Scientist: The target is YhcF, a GntR-family DNA-binding transcriptional regulator from Bacillota: MIFNDNLPIYIQIMNLIKKRIVIGELKEGDKLPSVRELSTELKVNPNTIQRSYQELEREELVFTQRGMGTFVVENKEIIKDLKKNMASNIVKSFITDMKSLGFNPLEIIELINDSVKEVK

The starting nanobody, numbered sequentially, is: QVQLVESGGGLVQAGGSLRLSCAASGSIPSINRMGWYRQAPGKQRELVAAINSRGSTYYADSVKGRFTISRDNAKNTVYLQMNSLKPGDTAVYYCNLIQLSEDGRYEYWGQGTQVTVSS

Co-folded model of the target and the binder:
């Protein structure tokens, strides 16, 4: 994994885990990698992984059982909302970039329609 | 800074029911997880059920379908409805609150309430 210098590493790790949940690599009730396992995989300080897991639990996407590990919550509505949130953030970033290039809302919609028809 | 007061334990026949309550008082953060642990003699304390601020629940496999956790956020109270009780459910049940804040994760515990299920 290559980290972006513009975001704290712990946030990027949170986003990695969120993506794994949304795409189904981590299912409801699944155990997350241990702090040590993920630290080794990503070559990141264990404290940074621990912070990422604490923030994910604070967002109520996971829960930690002392001595057992960290698990994805069993709540389809929270997972659905997570997916909508991530999609919304992608759209907002896209619209911001398009406006900075001088596109107005109608031009953005038109481009999206044309591009979506060509995806496959 | 958080105090937990448990109630509802006691002696019950196998197949019976009990309802545990745990009221939290003090400085209760909006994002928290409340739950019930139990400890039988000579065994490690185990998580029985938990519920977070958004209502997501967890149940140990040994109690699924028999126990129901719920919470009343206005009263800062968590409930454990225990149905179809078995002698193996005999334990001290502890209420737990986990505070999830920016500066850390803090745990608070009640004093425990005895549940005894006779055969």
């Amino acid at each position: 994994m290559i980290f972006n210098d513009n975001l704290p590493i712990y946030i990027q790790i949170m986003n990695l885990i969120k993506k794994r949940i949304v795409i189904g690599e981590l299912k409801e009730g699944d155990k997350l990698p241990s702090v040590r396992e993920l630290s080794t995989e990503l070559k990141v300080n264990p404290n940074t992984i621990q912070r990422s897991y604490q923030e994910l639990e604070r967002e109520e996407l996971v829960f930690t059982q002392r001595g057992m590990g960290t698990f994805v919550v069993e709540n389809k509505e929270i997972i659905k909302d997570l997916k909508k949130n991530m999609a919304s953030n992608i759209v907002k970033s896209f619209i911001t970039d398009m406006k900075s290039l001088g596109f107005n809302p109608l031009e953005i919609i038109e481009l999206i329609n044309d591009s979506v028809k060509e995806v496959k | 800074q958080v105090q937990l007061v448990e109630s509802g334990g006691g002696l019950v026949q196998a197949g019976g029911s009990l309802r545990l309550s745990c009221a939290a008082s003090g400085s209760i953060p909006s994002i928290n997880r409340m739950g019930w642990y139990r400890q039988a003699p000579g065994k490690q304390r185990e998580l029985v059920a938990a519920i977070n601020s958004r209502g997501s629940t967890y149940y140990a496999d040994s109690v699924k379908g028999r126990f129901t956790i719920s919470r009343d956020n206005a009263k800062n109270t968590v409930y454990l409805q225990m149905n179809s009780l078995k002698p193996g459910d005999t334990a001290v049940y502890y209420c737990n609150l986990i505070q999830l804040s920016e500066d850390g994760r803090y745990e608070y515990w009640g004093q425990g309430t005895q549940v005894t299920v006779s055969s």

All structures and binding outcomes here are computed, not measured.

Before I order S56E with Y58F in the binder's CDR2, where neither residue has a reliably placed contact, do they hurt binding?

Colleague: Yes, predicted binding suffers. Neither design docks convincingly, so no contact explains why.

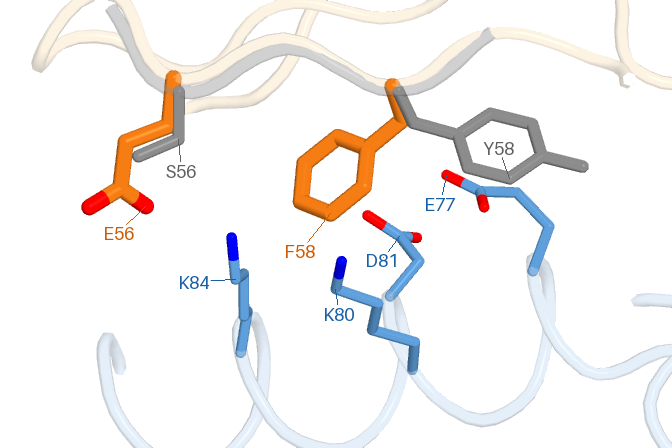
S56E and Y58F near target E77, K80 and D81, with old side chains overlaid in gray, new ones orange and target residues blue. These views use one predicted model apiece and draw its polar contacts as dashes; some don't hold up in repeat predictions, and the text doesn't count them.

Scientist: With L100F, S101G and E102L in CDR3, also without known partners, does the binder become less sticky?

Colleague: Yes, less sticky in the prediction, and its position remains uncertain.

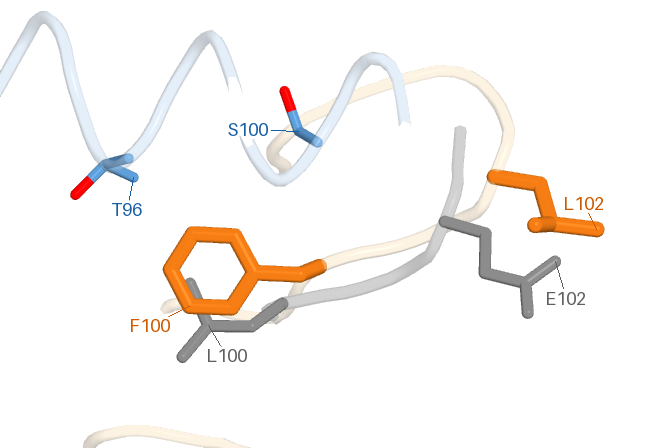
L100F and E102L near target T96 and S100.

Scientist: Tell me if L100I with E107R, again at unplaced CDR3 residues, compromises binding.

Colleague: Yes, modelled binding is compromised, with no dependable interface to interpret.

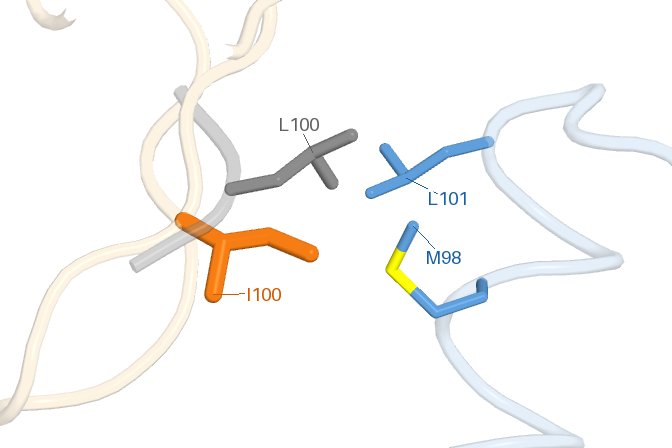
L100I near target M98 and L101.

Scientist: What's the likely effect of S56L in CDR2 with R105K in CDR3? Neither has an established contact.

Colleague: A predicted loss, still without a settled pose. The start remains the baseline.

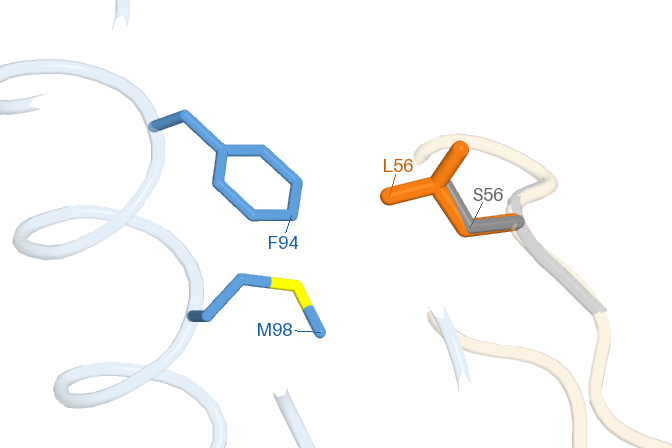
S56L near target F94 and M98.

Scientist: Would A50V and S56G in CDR2, plus L100F, all at unplaced residues, be preferred over the baseline?

Colleague: Yes, this is predicted to bind far better and becomes the baseline. A defined pose appears: V50 rests on target F63, F100 lies against target E57, and G56 grazes target V73, E74, N75 and I78. Valine plausibly adds nonpolar cover for the F63 ring, while glycine may let the loop fit closely. No substitution can claim sole credit, and L100F also appears in an earlier losing combination.

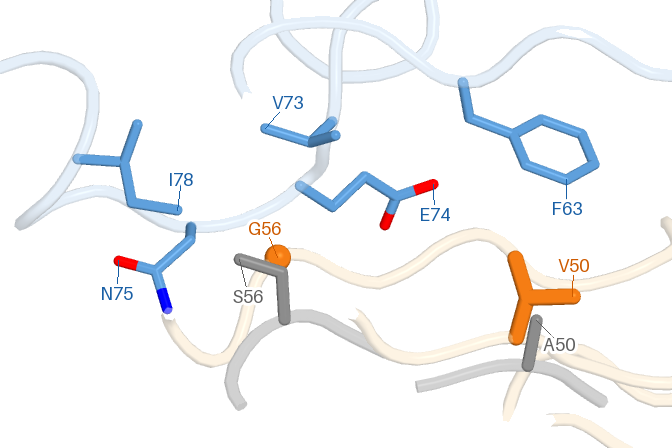
A50V and S56G with target F63, V73, E74, N75 and I78.

Scientist: In CDR2, R54 hydrogen-bonds to the backbone of target E59 and leans on E60 and I78, while T57 bonds to target E74's backbone. Would R54D with T57R hurt the grip?

Colleague: Yes, the predicted grip weakens greatly and the pose becomes unreliable. Aspartate beside the target's glutamates may be repelled, though T57R could also contribute.

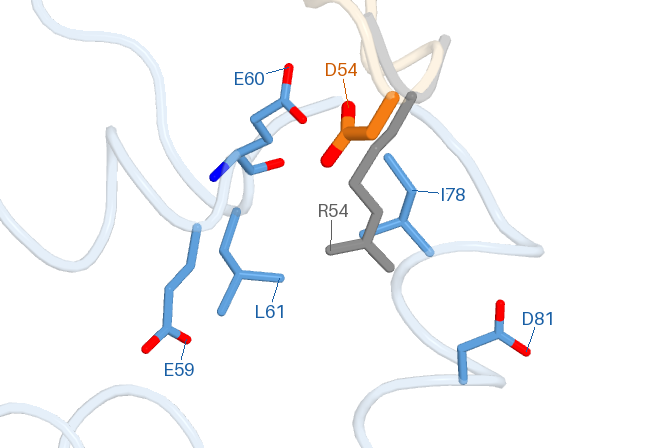
R54D overlaid near target E59, E60 and I78.

Scientist: N32 in CDR1 brushes target E60, R54 has those same contacts, and Y58 covers target F63, M68 and F71. Before I order N32I, R54Y and Y58I together, do they hurt?

Colleague: Yes, predicted binding suffers badly, and no clear pose survives. Position 54 again loses its positive charge beside an acidic patch, a possible cause that can't be separated from the other changes.

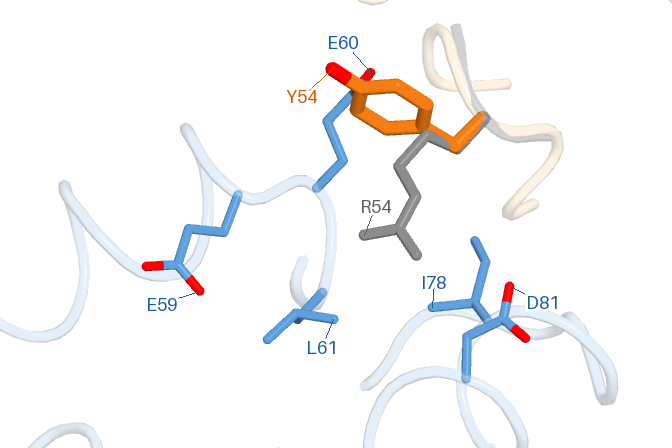
R54Y overlaid near target E59, E60 and I78.

Scientist: In CDR2, G55's backbone bonds to target N75, and F100 sits against target E57. With G55Y and F100Y, is the binder less sticky?

Colleague: Much less, in the prediction, with docking now uncertain. A ring at 55 may strain the loop, or the added hydroxyl at 100 may fit poorly.

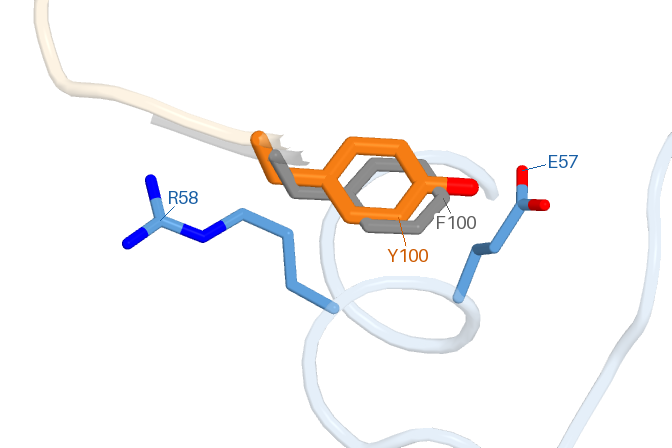
F100Y overlaid near target E57 and R58.

Scientist: S53 in CDR2 bonds to target E60 through both backbone and side chain, and G55 holds target N75. Tell me if S53K with G55T compromises binding.

Colleague: Yes, severely in the model, which no longer settles on a pose. Lysine might seem suited to a glutamate, but it may be too long to replace serine's close hydrogen bond. Branched threonine could also disturb the loop.

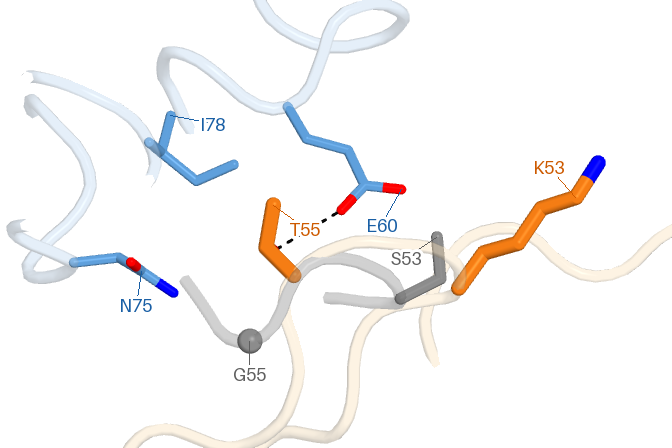
S53K and G55T with target E60, N75 and I78.

Scientist: What's the likely effect of R54K with Y58L? R54 meets target E59, E60 and I78, and Y58 meets target F63, M68 and F71.

Colleague: A predicted gain, so both enter the baseline. K54 keeps arginine's charge and contacts. L58 gives up M68 but still covers F63 and F71. Binder N52 takes up packing on F63 as L47 leaves it, and binder R33 gains a hydrogen bond to target Q65. The smaller leucine may let the surfaces settle together, though its effect isn't isolated.

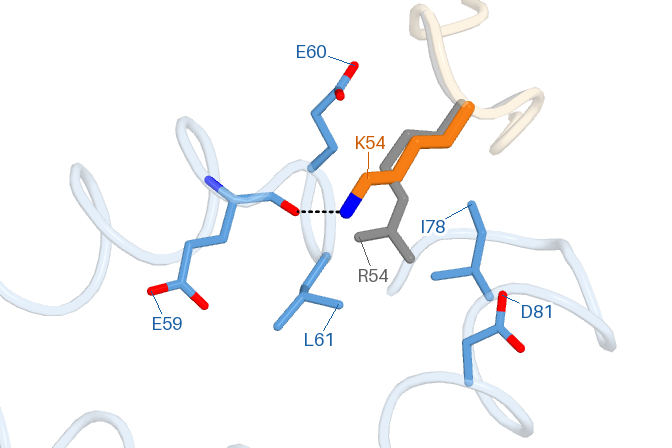
R54K with target E59, E60 and I78.

Scientist: R33 in CDR1 forms a salt bridge with target E57, touches F63, and bonds to Q65 and the T64 backbone. T57 holds target E74's backbone. Would R33I with T57H be preferred?

Colleague: Yes, it is predicted to bind better, and both carry forward. I33 gives up the polar bonds and packs against target E57 and F63. H57 keeps the backbone bonds and adds packing on E74. Binder F100 reaches target R58, and binder R105 now bonds to the T64 backbone, although K54 loses its E59 bond. Added packing may outweigh the lost salt bridge.

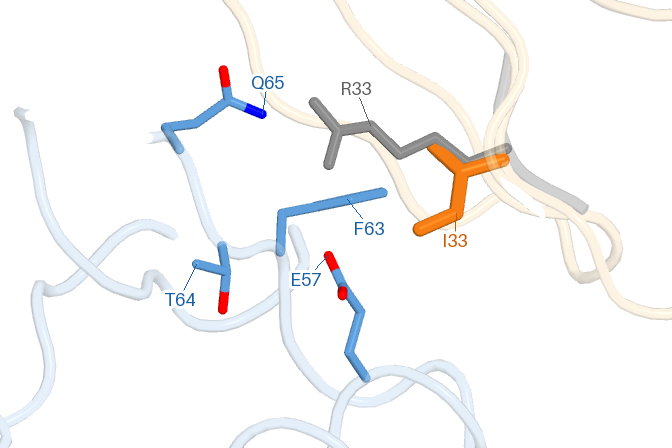
R33I with target E57, F63, T64 and Q65.

Scientist: G55 bonds to target N75, and G104 in CDR3 only skims target Q54. Would G55S with G104Q hurt the grip?

Colleague: No, predicted binding holds about steady, and the baseline stays. Both contacts persist, suggesting serine fits at 55. CDR3 trades contacts: F100 and D103 engage target Q54, but S101 releases target R58, and D103 approaches the like-charged target E55. Those shifts may cancel.

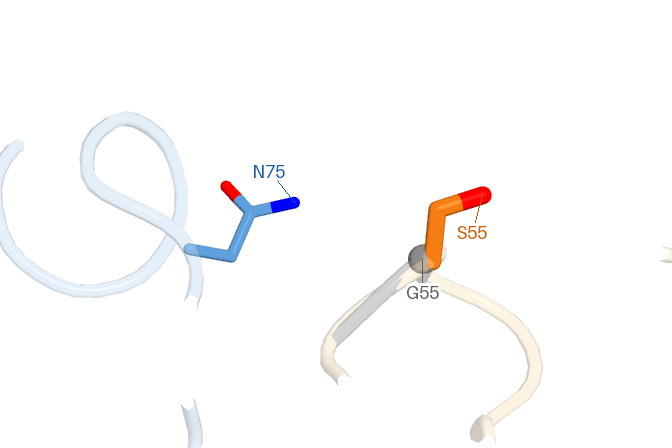
G55S with target N75.

Scientist: V50 rests on target F63, while R105 pairs with target E57 and bonds to the T64 backbone. Before I order V50W with R105N, do they hurt?

Colleague: Yes, predicted binding falls sharply. W50 touches target F63 and Q65, but N105 has no lasting contact. Binder I33 leaves target E57, and the framework loses its links from Y37 to target Q65 and from K64 to target E74. Tryptophan may wedge the surfaces apart, while short, neutral asparagine cannot replace the salt bridge.

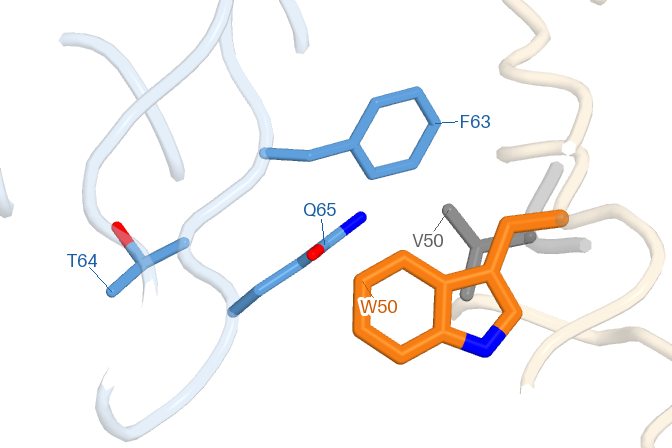
V50W with target F63, T64 and Q65.

Scientist: I33 touches target E57 and F63, and G55 bonds to target N75. With I33L and G55F, is the binder less sticky?

Colleague: Yes, by prediction, so neither is kept. L33 retains F63 but misses E57, suggesting isoleucine's shape fits better. F55 keeps the backbone bond, and K54 regains its bond to target E59. A ring at 55 therefore needn't destroy the pose, but it finds no new partner.

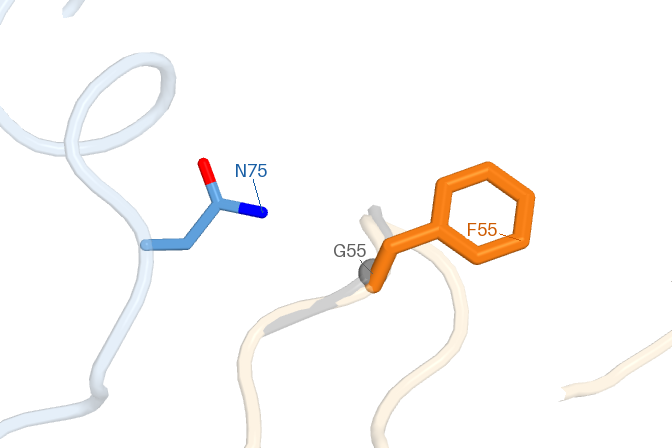
G55F with target N75.

Scientist: I51 in CDR2 just reaches target F63, and L58 covers F63 and F71. Tell me if I51R with L58R compromises binding.

Colleague: Yes, computed binding drops. Both arginines keep those contacts, binder R58 adds a bond to target Q65, and K54 regains target E59. However, the framework links from Y37 and K64 disappear. Charge beside the aromatic patch may be costly, and replacing a typically inward-facing isoleucine could unsettle CDR2.

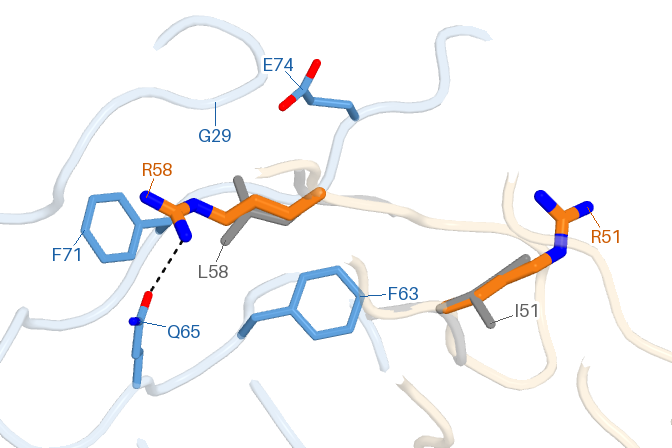
I51R and L58R with target F63, Q65, F71 and E74.

Scientist: What's the likely effect of L58A with G104S? L58 spans target F63 and F71, and G104 skims target Q54.

Colleague: A predicted loss. A58 reaches F63 but not F71, probably leaving the patch underfilled. S104 only grazes target Q54 and R58. Neighbouring CDR3 residues gain contacts with both, while S101 loses its bond to target R58.

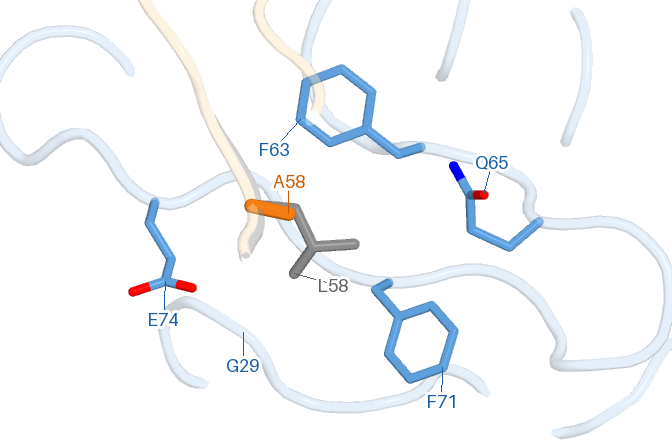
L58A with target F63, Q65 and F71.

Scientist: N52 bonds to target E60's backbone and packs against E60 and F63. Y59 brushes target E74, and G104 skims target Q54. Would N52A, Y59Q and G104D be preferred?

Colleague: No, the baseline is predicted to bind far better. A52 keeps only its packing on E60, Q59 makes no stable contact, and D104 still skims Q54. Binder I31 and S53 lose contacts with E60, and Y37 loses target Q65, despite new packing by L58, I98 and F100. Asparagine's amide may help organize the grip around E60, though the other substitutions could share the blame.

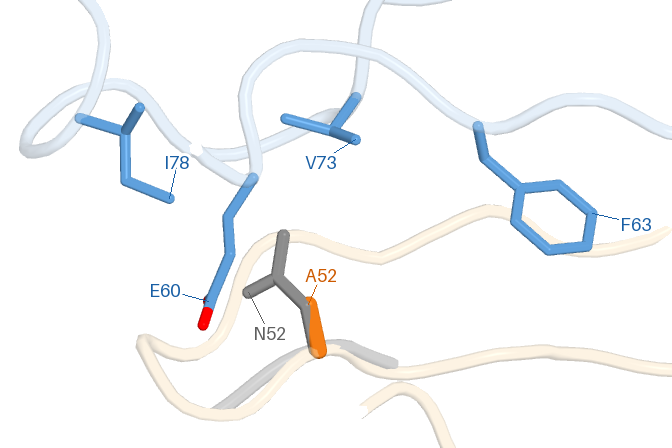
N52A with target E60, F63, V73 and I78.

Scientist: Which design comes out best overall?

Colleague: The one carrying R33I, A50V, R54K, S56G, T57H, Y58L and L100F. It has a well-defined modelled interface and is predicted to bind far better than the start: QVQLVESGGGLVQAGGSLRLSCAASGSIPSINIMGWYRQAPGKQRELVAVINSKGGHLYADSVKGRFTISRDNAKNTVYLQMNSLKPGDTAVYYCNLIQFSEDGRYEYWGQGTQVTVSS

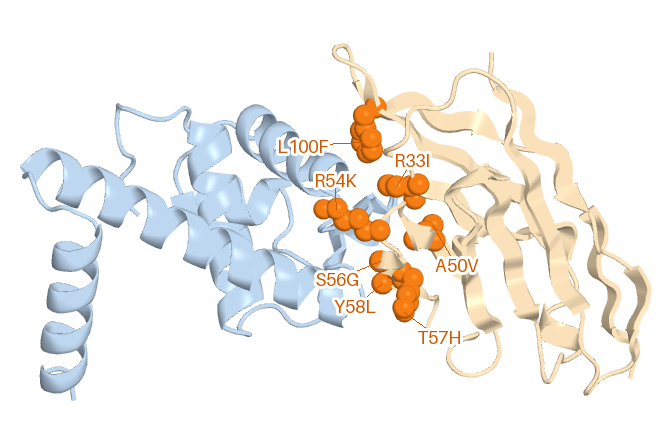
The final complex, with the target pale blue, the binder pale orange and substituted side chains as orange spheres.

Scientist: So what does this target want from a binder?

Colleague: The predictions favor moderately sized nonpolar side chains over the target's aromatic patch: binder I33, V50 and L58 on F63, with L58 also reaching F71. Around target E60, they favor short hydrogen-bonding residues, N52 and S53, and a positive side chain at binder 54. Small residues at 55 and 56 accompany backbone bonding to target N75, while H57 holds target E74.

In CDR3, F100 packs against target E57 and R58, and R105 and E107 supply opposite charges to target E57 and R66. The framework adds Y37 and L47 at target Q65, and K64 at target E74.

Since substitutions come in groups, the cautions are inferences. The predictions lean against bulk at binder 50, 53 or 55, arginine at 51, alanine or arginine at 58, and removing the amide at 52 or the positive charge at 54 or 105.